# Designing a minibinder for a bacterial riboflavin biosynthesis intermediates N-glycosidase

The target is a bacterial riboflavin biosynthesis intermediates N-glycosidase.

Target sequence: MAIYFYKVWQPYGCFSNFSPHSIHIQGTYWSTVEHYYQAQKFVGSVDAVIIPLIHAAATPEEAAALGRCSTRKCRRDWDLVKTQVMREAVLKKFLTHTEIKEVLLTTEDEILVENSPTDYFWGCGASKTGDNHLGKILMSVREEIRKLMSLSVISE

Starting binder sequence: MKSKAERIFELIDELFAISPSIYKYAKRSLKYYLKGDKEAEEYAEQWLKFFERILRRKRKKRQ

Predicted complex (target, then binder):
């Protein structure tokens, strides 16, 4: 049994990186996880000058377009770090916003799948055969939040 | 016969009483549904399942 999510207006739309749930990382606020993720592509790159434009993008769609431009070079280790970068941002998002943390916890042990028709790395793709790394991260973050809440109850 | 949207709105008061945080999230998401987006209308049954799961989980915590 799986929970499929994709658009921000769906019941589980808060699982989308495009959801309007800001995060604060190392002294900087980012409007969405997508803004942060796309900016992280260019840290230490010759094209790092795009980072302020991504940060200031009015929408996550604009941030994604800036980060996908094929004429710009990502940081050399991007393929090695992108999953960790995403996980840290997603964890921060769900620790920051109590209302969506509660939504995530209500999914108990169900499988979470990003139902993207085009993304086979982060989502399942149109054929449902993609790697679903965003769904895997969400399930991992769900478990980490449960552990943190158990330790908090014990300490308090 | 009531629409799934009308049934969702009937559950809103109970949701608020049980979880103001999830009510806030649901209220914001329902604004997109009420704007008549056809994709959102296709997910109306999922909205009912979503509310039923939230209410069921919160009732378990009270036991």

Every structure and outcome here comes from computational prediction, with nothing measured at the bench.

## 1. Ile22 to Lys

Mutating Ile22 to Lys, in the binder's second helix, is predicted to be damaging. The isoleucine packs against target Glu102, whereas the lysine variant cannot be placed reliably on the target. Despite the nearby acid, this position probably needs nonpolar packing more than a positive charge.

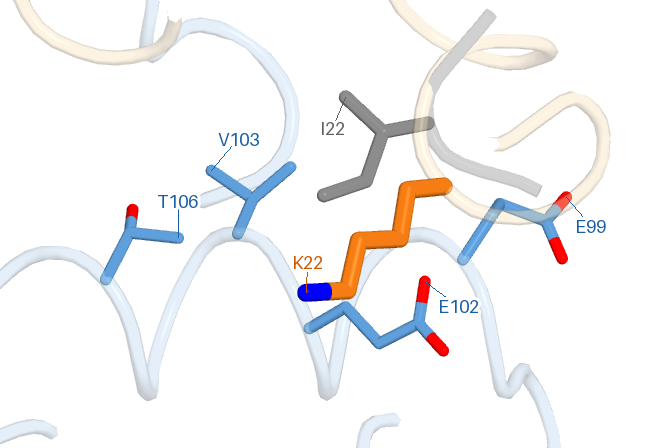
Binder Ile22 (old side chain, gray) to Lys (new, orange), with target Glu99, Glu102, Val103 and Thr106 (blue). Dashes in these pictures mark polar contacts in a single prediction; the text counts only contacts that most of the models share.

## 2. Tyr25 to Ser, Ala40 to Ser, Lys58 to Gln

Together, these mutations are predicted to be tolerated, without displacing the current lead. Binder Tyr25 hydrogen-bonds to the backbone of target Pro11, Gly13 and Cys14 and packs against Glu99, Ile100 and Val103; serine keeps none of this. Binder positions 40 and 58 make little contact either way. The binder shifts and its Tyr43 finds the backbone of target Trp9, which may partly compensate.

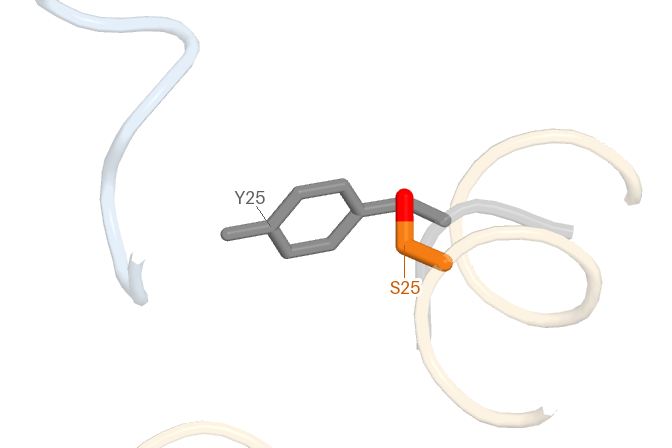
Tyr25 to Ser, with the old binder laid onto the new pose and no target residue close enough to draw.

## 3. Phe50 to Tyr

Tyrosine in place of Phe50, in the binder's third helix, is predicted to be damaging. The phenylalanine rests on target Pro11, Tyr12 and Val103, and adding a hydroxyl leaves the binding mode uncertain. This largely nonpolar patch may lack room or a partner for it.

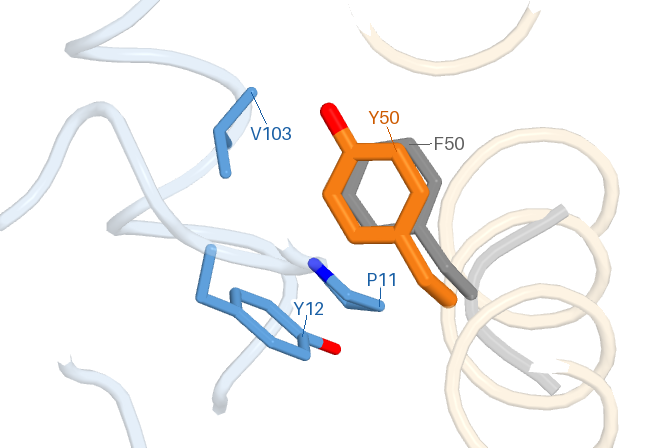
Phe50 to Tyr, with target Pro11, Tyr12 and Val103.

## 4. Phe50 to Arg, Ile54 to Pro, Arg57 to Phe

This combination is predicted to be damaging. No dependable pose emerges to preserve the packing of binder Phe50, or that of Ile54 and Arg57 around target Thr106. A charge on a nonpolar patch and a proline within a helix are both plausible causes.

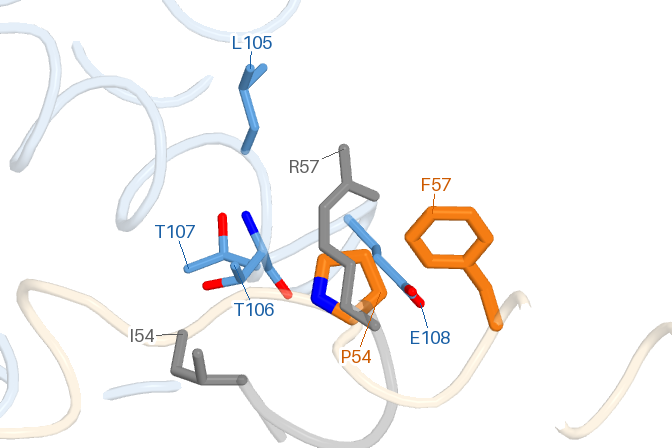
Arg57 to Phe and Ile54 to Pro, laid onto the earlier pose, with target Leu105, Thr106, Thr107 and Glu108.

## 5. Pro20 to Glu

Changing binder Pro20 to Glu is predicted to be advantageous, and the variant becomes the current lead. Neither residue holds a contact, so the effect seems indirect, perhaps an adjustment at the start of the second helix. Binder Ser21 now packs on target Glu102 and binder Arg57 pairs with target Glu108, although binder Tyr25 loses its bond to target Gly13.

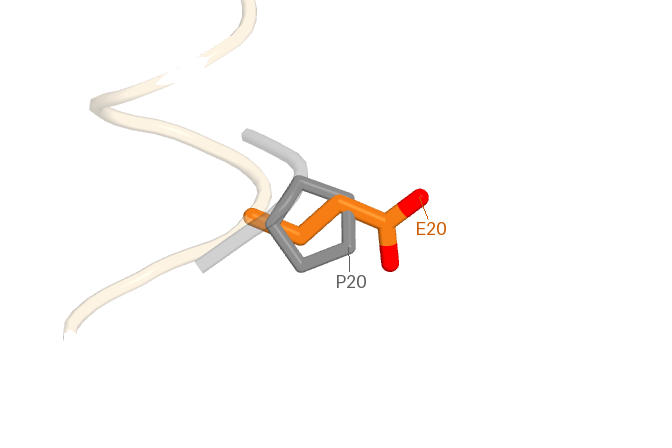
Pro20 to Glu, with no target residue close enough to draw.

## 6. Tyr43 to Phe

Phenylalanine at binder position 43 is predicted to be tolerated, and the current lead keeps Tyr43. The ring still packs on target Trp9 but no longer hydrogen-bonds to it, suggesting that the hydroxyl is dispensable. Binder Lys61 also gains a salt bridge with target Glu108.

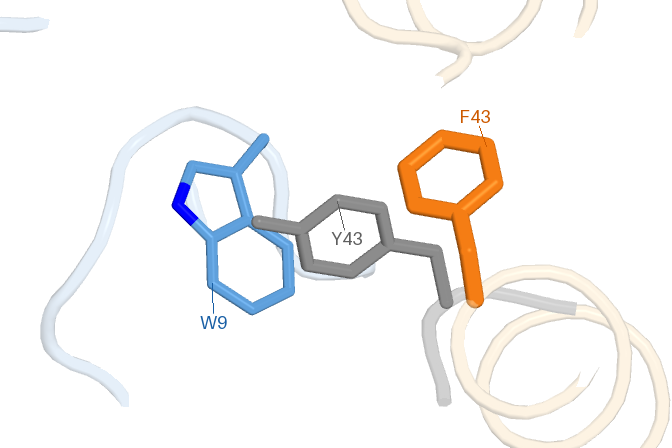
Tyr43 to Phe, with target Trp9.

## 7. Lys35 to Glu

Reversing the charge of binder Lys35 with glutamate is predicted to be damaging. Neither side chain steadily engages the target, and binder Ser19 even gains a hydrogen bond to target Glu102. The contacts do not explain this result.

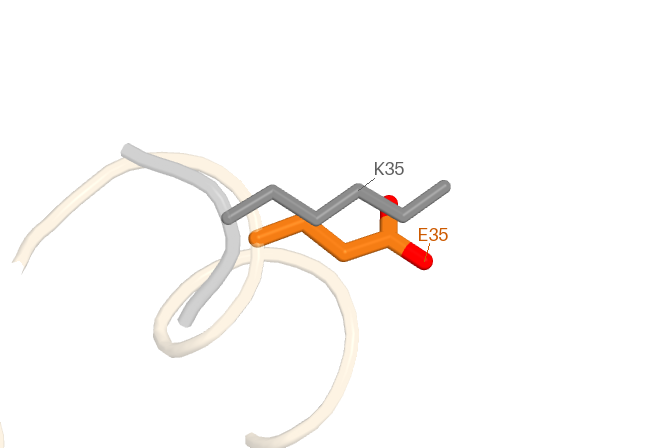
Lys35 to Glu, with no target residue close enough to draw.

## 8. Trp47 to His

Replacing binder Trp47 with histidine is predicted to be severely damaging. The indole hydrogen-bonds to the backbone of target Trp9 while covering Gln10 and Pro11. With histidine the placement becomes unreliable, probably because a smaller, more polar ring cannot do both jobs.

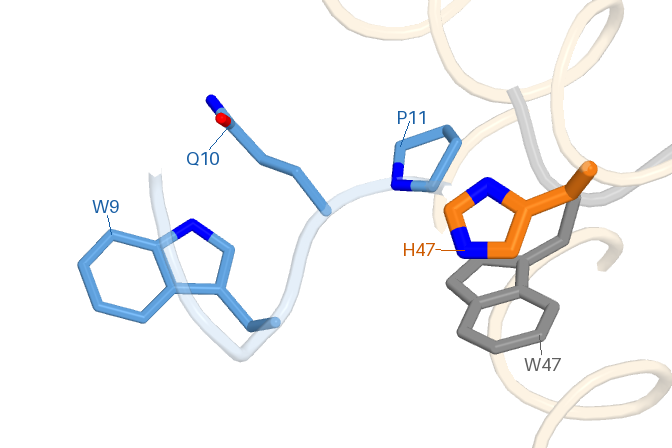
Trp47 to His, with target Trp9, Gln10 and Pro11.

## 9. Ser21 to Pro, Tyr32 to Met, Tyr33 to Met

These mutations are jointly predicted to be advantageous, and all enter the current lead. Binder Pro21 adds target Thr98 to the serine's contacts with Glu99 and Glu102. Binder Met32 reaches target Val8, where Tyr32 had no lasting contact, while Met33 keeps Tyr33's packing on Trp9 but releases Val8. Binder Ile22 also reaches target Val103, and Tyr25 recovers its bond to target Gly13. The helix may sit more snugly, though no single mutation can take the credit.

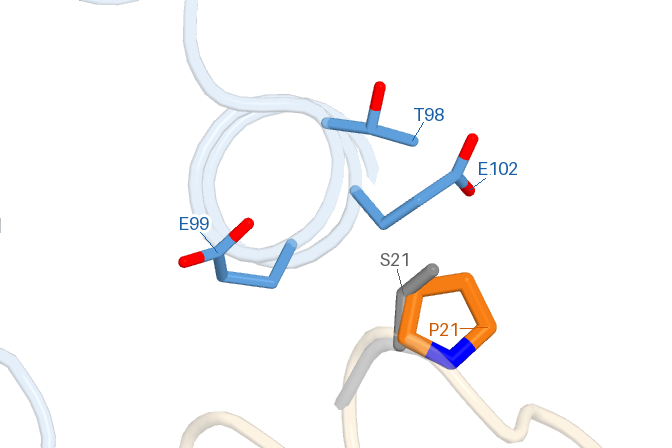
Ser21 to Pro, with target Thr98, Glu99 and Glu102.

## 10. Phe50 to Tyr

In this background, binder Phe50 to Tyr is predicted to be severely damaging. Packing on target Pro11, Tyr12 and Val103 again gives way to an uncertain pose. The revised second helix apparently does nothing to accommodate the hydroxyl.

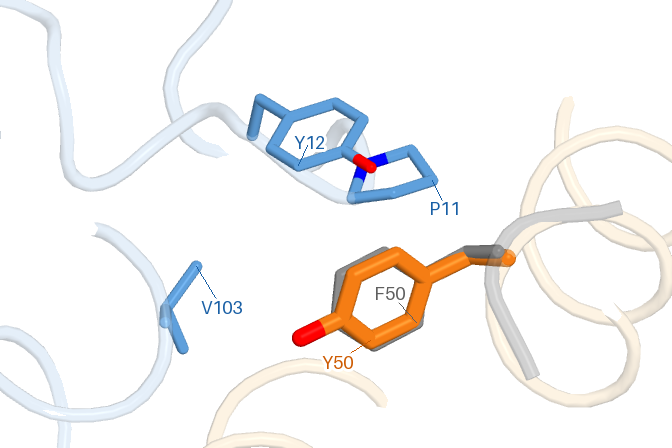
Phe50 to Tyr, with target Pro11, Tyr12 and Val103.

## 11. Ala44 to Lys, Arg57 to Ile

The pair is predicted to be advantageous and is carried forward. Binder position 44 remains out of contact. Binder Arg57 had bonded to the backbone of target Thr106 and paired with Glu110; isoleucine gives up those links and packs on Thr106 and Glu108. Binder Arg53 now pairs with target Glu108, and binder Met32 touches target Pro20. Compact packing may suit this spot, but Lys44 could also contribute.

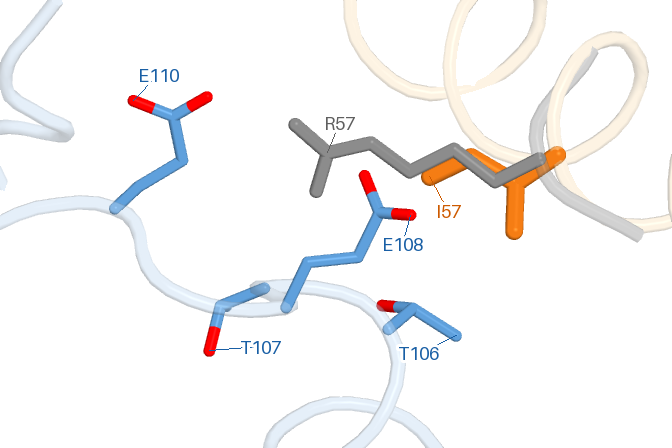
Arg57 to Ile, with target Thr106, Thr107, Glu108 and Glu110.

## 12. Met32 to Val, Asp37 to Trp

Making both substitutions is predicted to be severely damaging. Binder Met32 spans target Val8, Trp9 and Pro20, whereas valine only grazes Trp9. Binder Asp37 hydrogen-bonds to target Trp9, a contact tryptophan fails to replace. Binder Tyr25 also loses target Pro11 and Gly13, suggesting a wider disturbance that either mutation could cause.

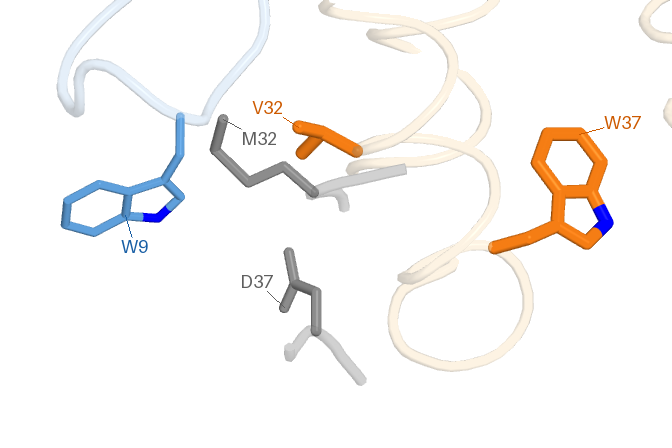
Met32 to Val and Asp37 to Trp, with the old binder laid onto the new pose, beside target Trp9.

## 13. Met32 to Leu

Leucine at binder position 32 is predicted to be tolerated; the current lead retains methionine. Like valine, it only brushes target Trp9 and gives up Val8 and Pro20. Those contacts therefore seem optional, so the preceding damage more likely reflects the change at 37 or valine's branched shape.

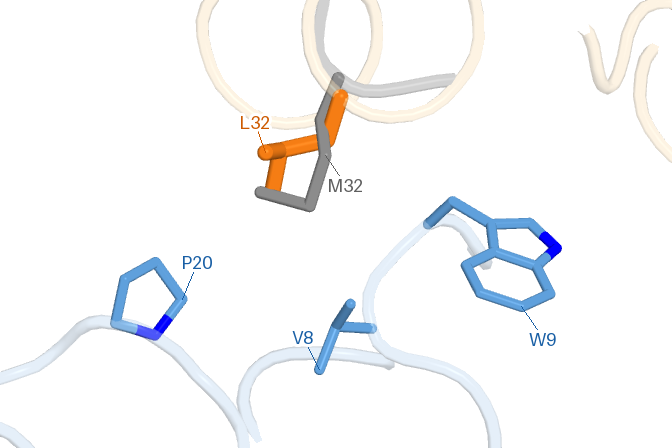
Met32 to Leu, with target Val8, Trp9 and Pro20.

## 14. Ser29 to Ala, Asp37 to Tyr, Phe50 to Arg

This variant is predicted to be severely damaging. Binder Ser29 scarcely meets target Val8 and Trp9, but Asp37 bonds to Trp9 and Phe50 covers the nonpolar patch. No convincing complex remains. Earlier results make Arg50 a suspect, without isolating it.

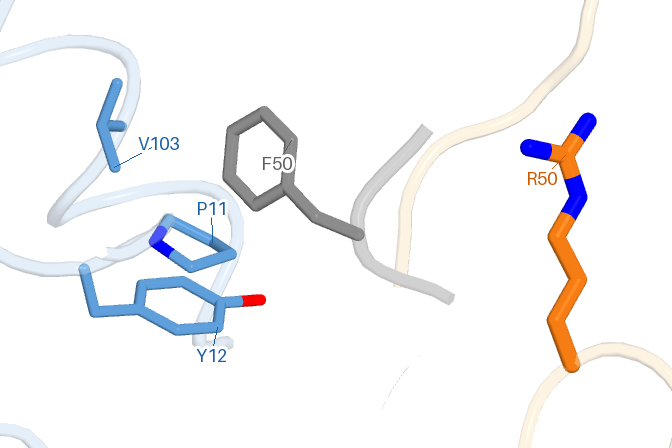
Phe50 to Arg, laid onto the earlier pose, with target Pro11, Tyr12 and Val103.

## 15. Lys61 to Trp

Near the binder's C-terminus, Lys61 to Trp is predicted to be advantageous and joins the current lead. The lysine had no stable partner, whereas tryptophan packs on target Leu105 and Thr106 and hydrogen-bonds to Glu108. Its broad ring and NH group probably suit this mixed surface. Binder Lys60 also replaces Arg53 in the salt bridge with target Glu108.

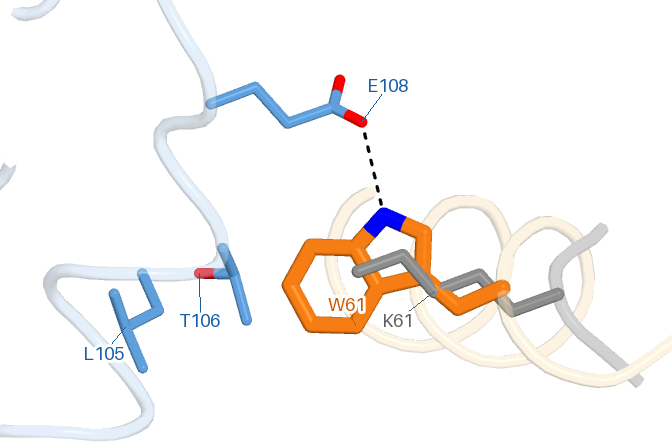
Lys61 to Trp, with target Leu105, Thr106 and Glu108.

## 16. Phe50 to Tyr

With Trp61 present, binder Phe50 to Tyr is predicted to be severely damaging. This time a pose is available: tyrosine touches target Pro11 and Tyr12 but loses Val103. Binder Ile22 loses Val103 too, and Tyr25 trades target Pro11 for a backbone bond to Tyr12. The hydroxyl appears to unsettle the whole cluster.

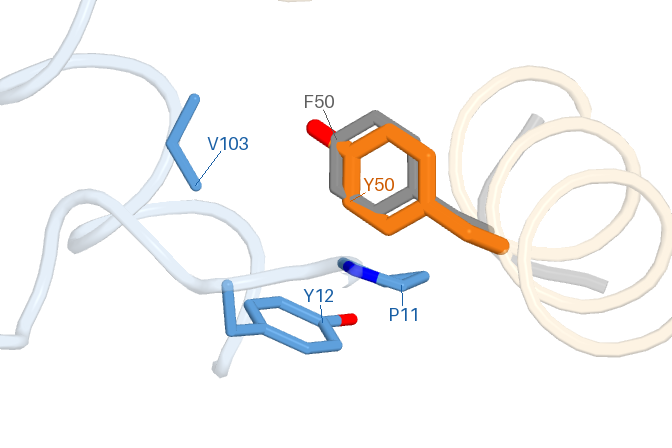
Phe50 to Tyr, with target Pro11, Tyr12 and Val103.

## 17. Ile22 to Ala

Trimming binder Ile22 to alanine is predicted to be severely damaging. Its packing on target Glu102 and Val103 disappears, and binder Tyr25 loses target Pro11 and Gly13. New salt bridges from binder Arg53 to target Glu108 and Glu110 do not compensate. Alongside the lysine result, this suggests a need for nonpolar bulk.

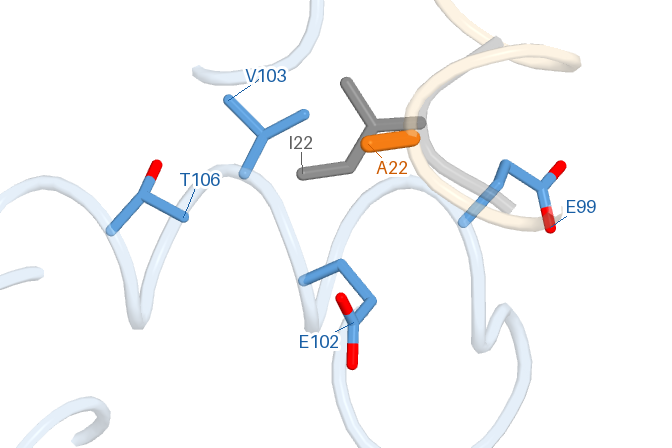
Ile22 to Ala, with target Glu99, Glu102, Val103 and Thr106.

## 18. Trp47 to Phe

A phenylalanine replacing binder Trp47 is predicted to be damaging. It still packs on target Gln10 and Pro11 but cannot hydrogen-bond to the Trp9 backbone, and binder Tyr25 loses some contact with Pro11 and Gly13. Since histidine also fares poorly, the indole's size and donor probably both matter.

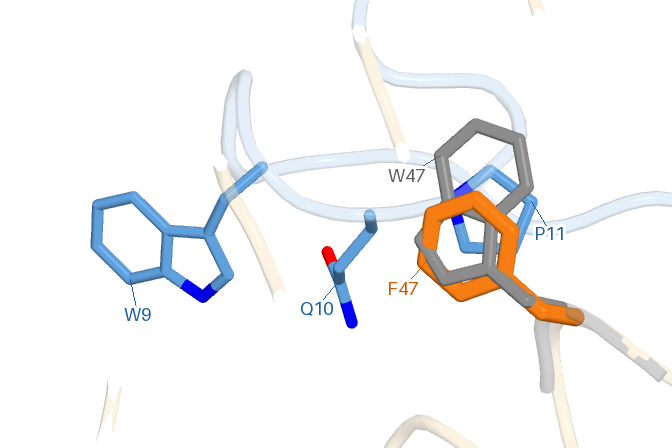
Trp47 to Phe, with target Trp9, Gln10 and Pro11.

## 19. Ile54 to Leu

Exchanging binder Ile54 for its isomer leucine is predicted to be severely damaging. Both pack on target Thr106, so the local contact does not explain it. Binder Tyr25 loses target Pro11 and Gly13, hinting that the different branching alters how the helices sit.

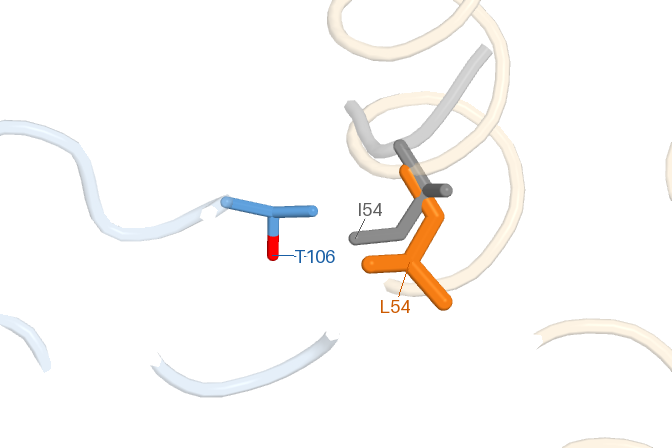
Ile54 to Leu, with target Thr106.

## What this target wants from a binder

The best design is variant 15, carrying Glu20, Pro21, Met32, Met33, Lys44, Ile57 and Trp61. Its predicted interface is confident and far better than that of the starting design.

Final binder sequence: MKSKAERIFELIDELFAISEPIYKYAKRSLKMMLKGDKEAEEYKEQWLKFFERILRIKRKWRQ

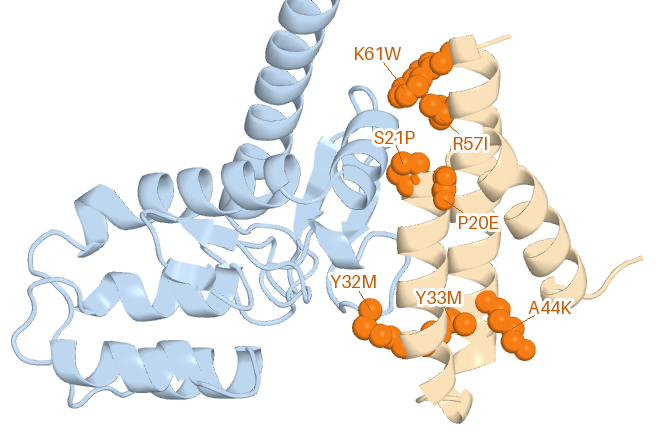
The final complex, with the target pale blue, the binder pale orange and side chains that differ from the start as orange spheres.

The predictions favor a precisely fitted nonpolar core: binder Phe50 on target Pro11, Tyr12 and Val103, binder Ile22 on Glu102 and Val103, and binder Ile54 on Thr106. Binder Trp47 supplies a large ring and a hydrogen bond to the target's Trp9–Pro11 loop. Binder Tyr25 links that loop to the target helix bearing Val103, and its contacts erode in several damaging variants, although an early variant tolerates its loss in a shifted pose.

At the edge, the predictions favor binder Trp61 against target Leu105, Thr106 and Glu108, as well as Glu20 away from the target. Binder Pro21 and Ile57 are supported only in combinations, while position 32 accepts Met or Leu and position 43 Tyr or Phe.

The predictions argue against a hydroxyl at binder position 50, Lys or Ala at 22, smaller rings at 47, Leu at 54 and Glu at 35. Arg at 50 and aromatics at 37 are suspect, though never tested alone. Extra salt bridges at the rim are not expected to rescue lost core packing.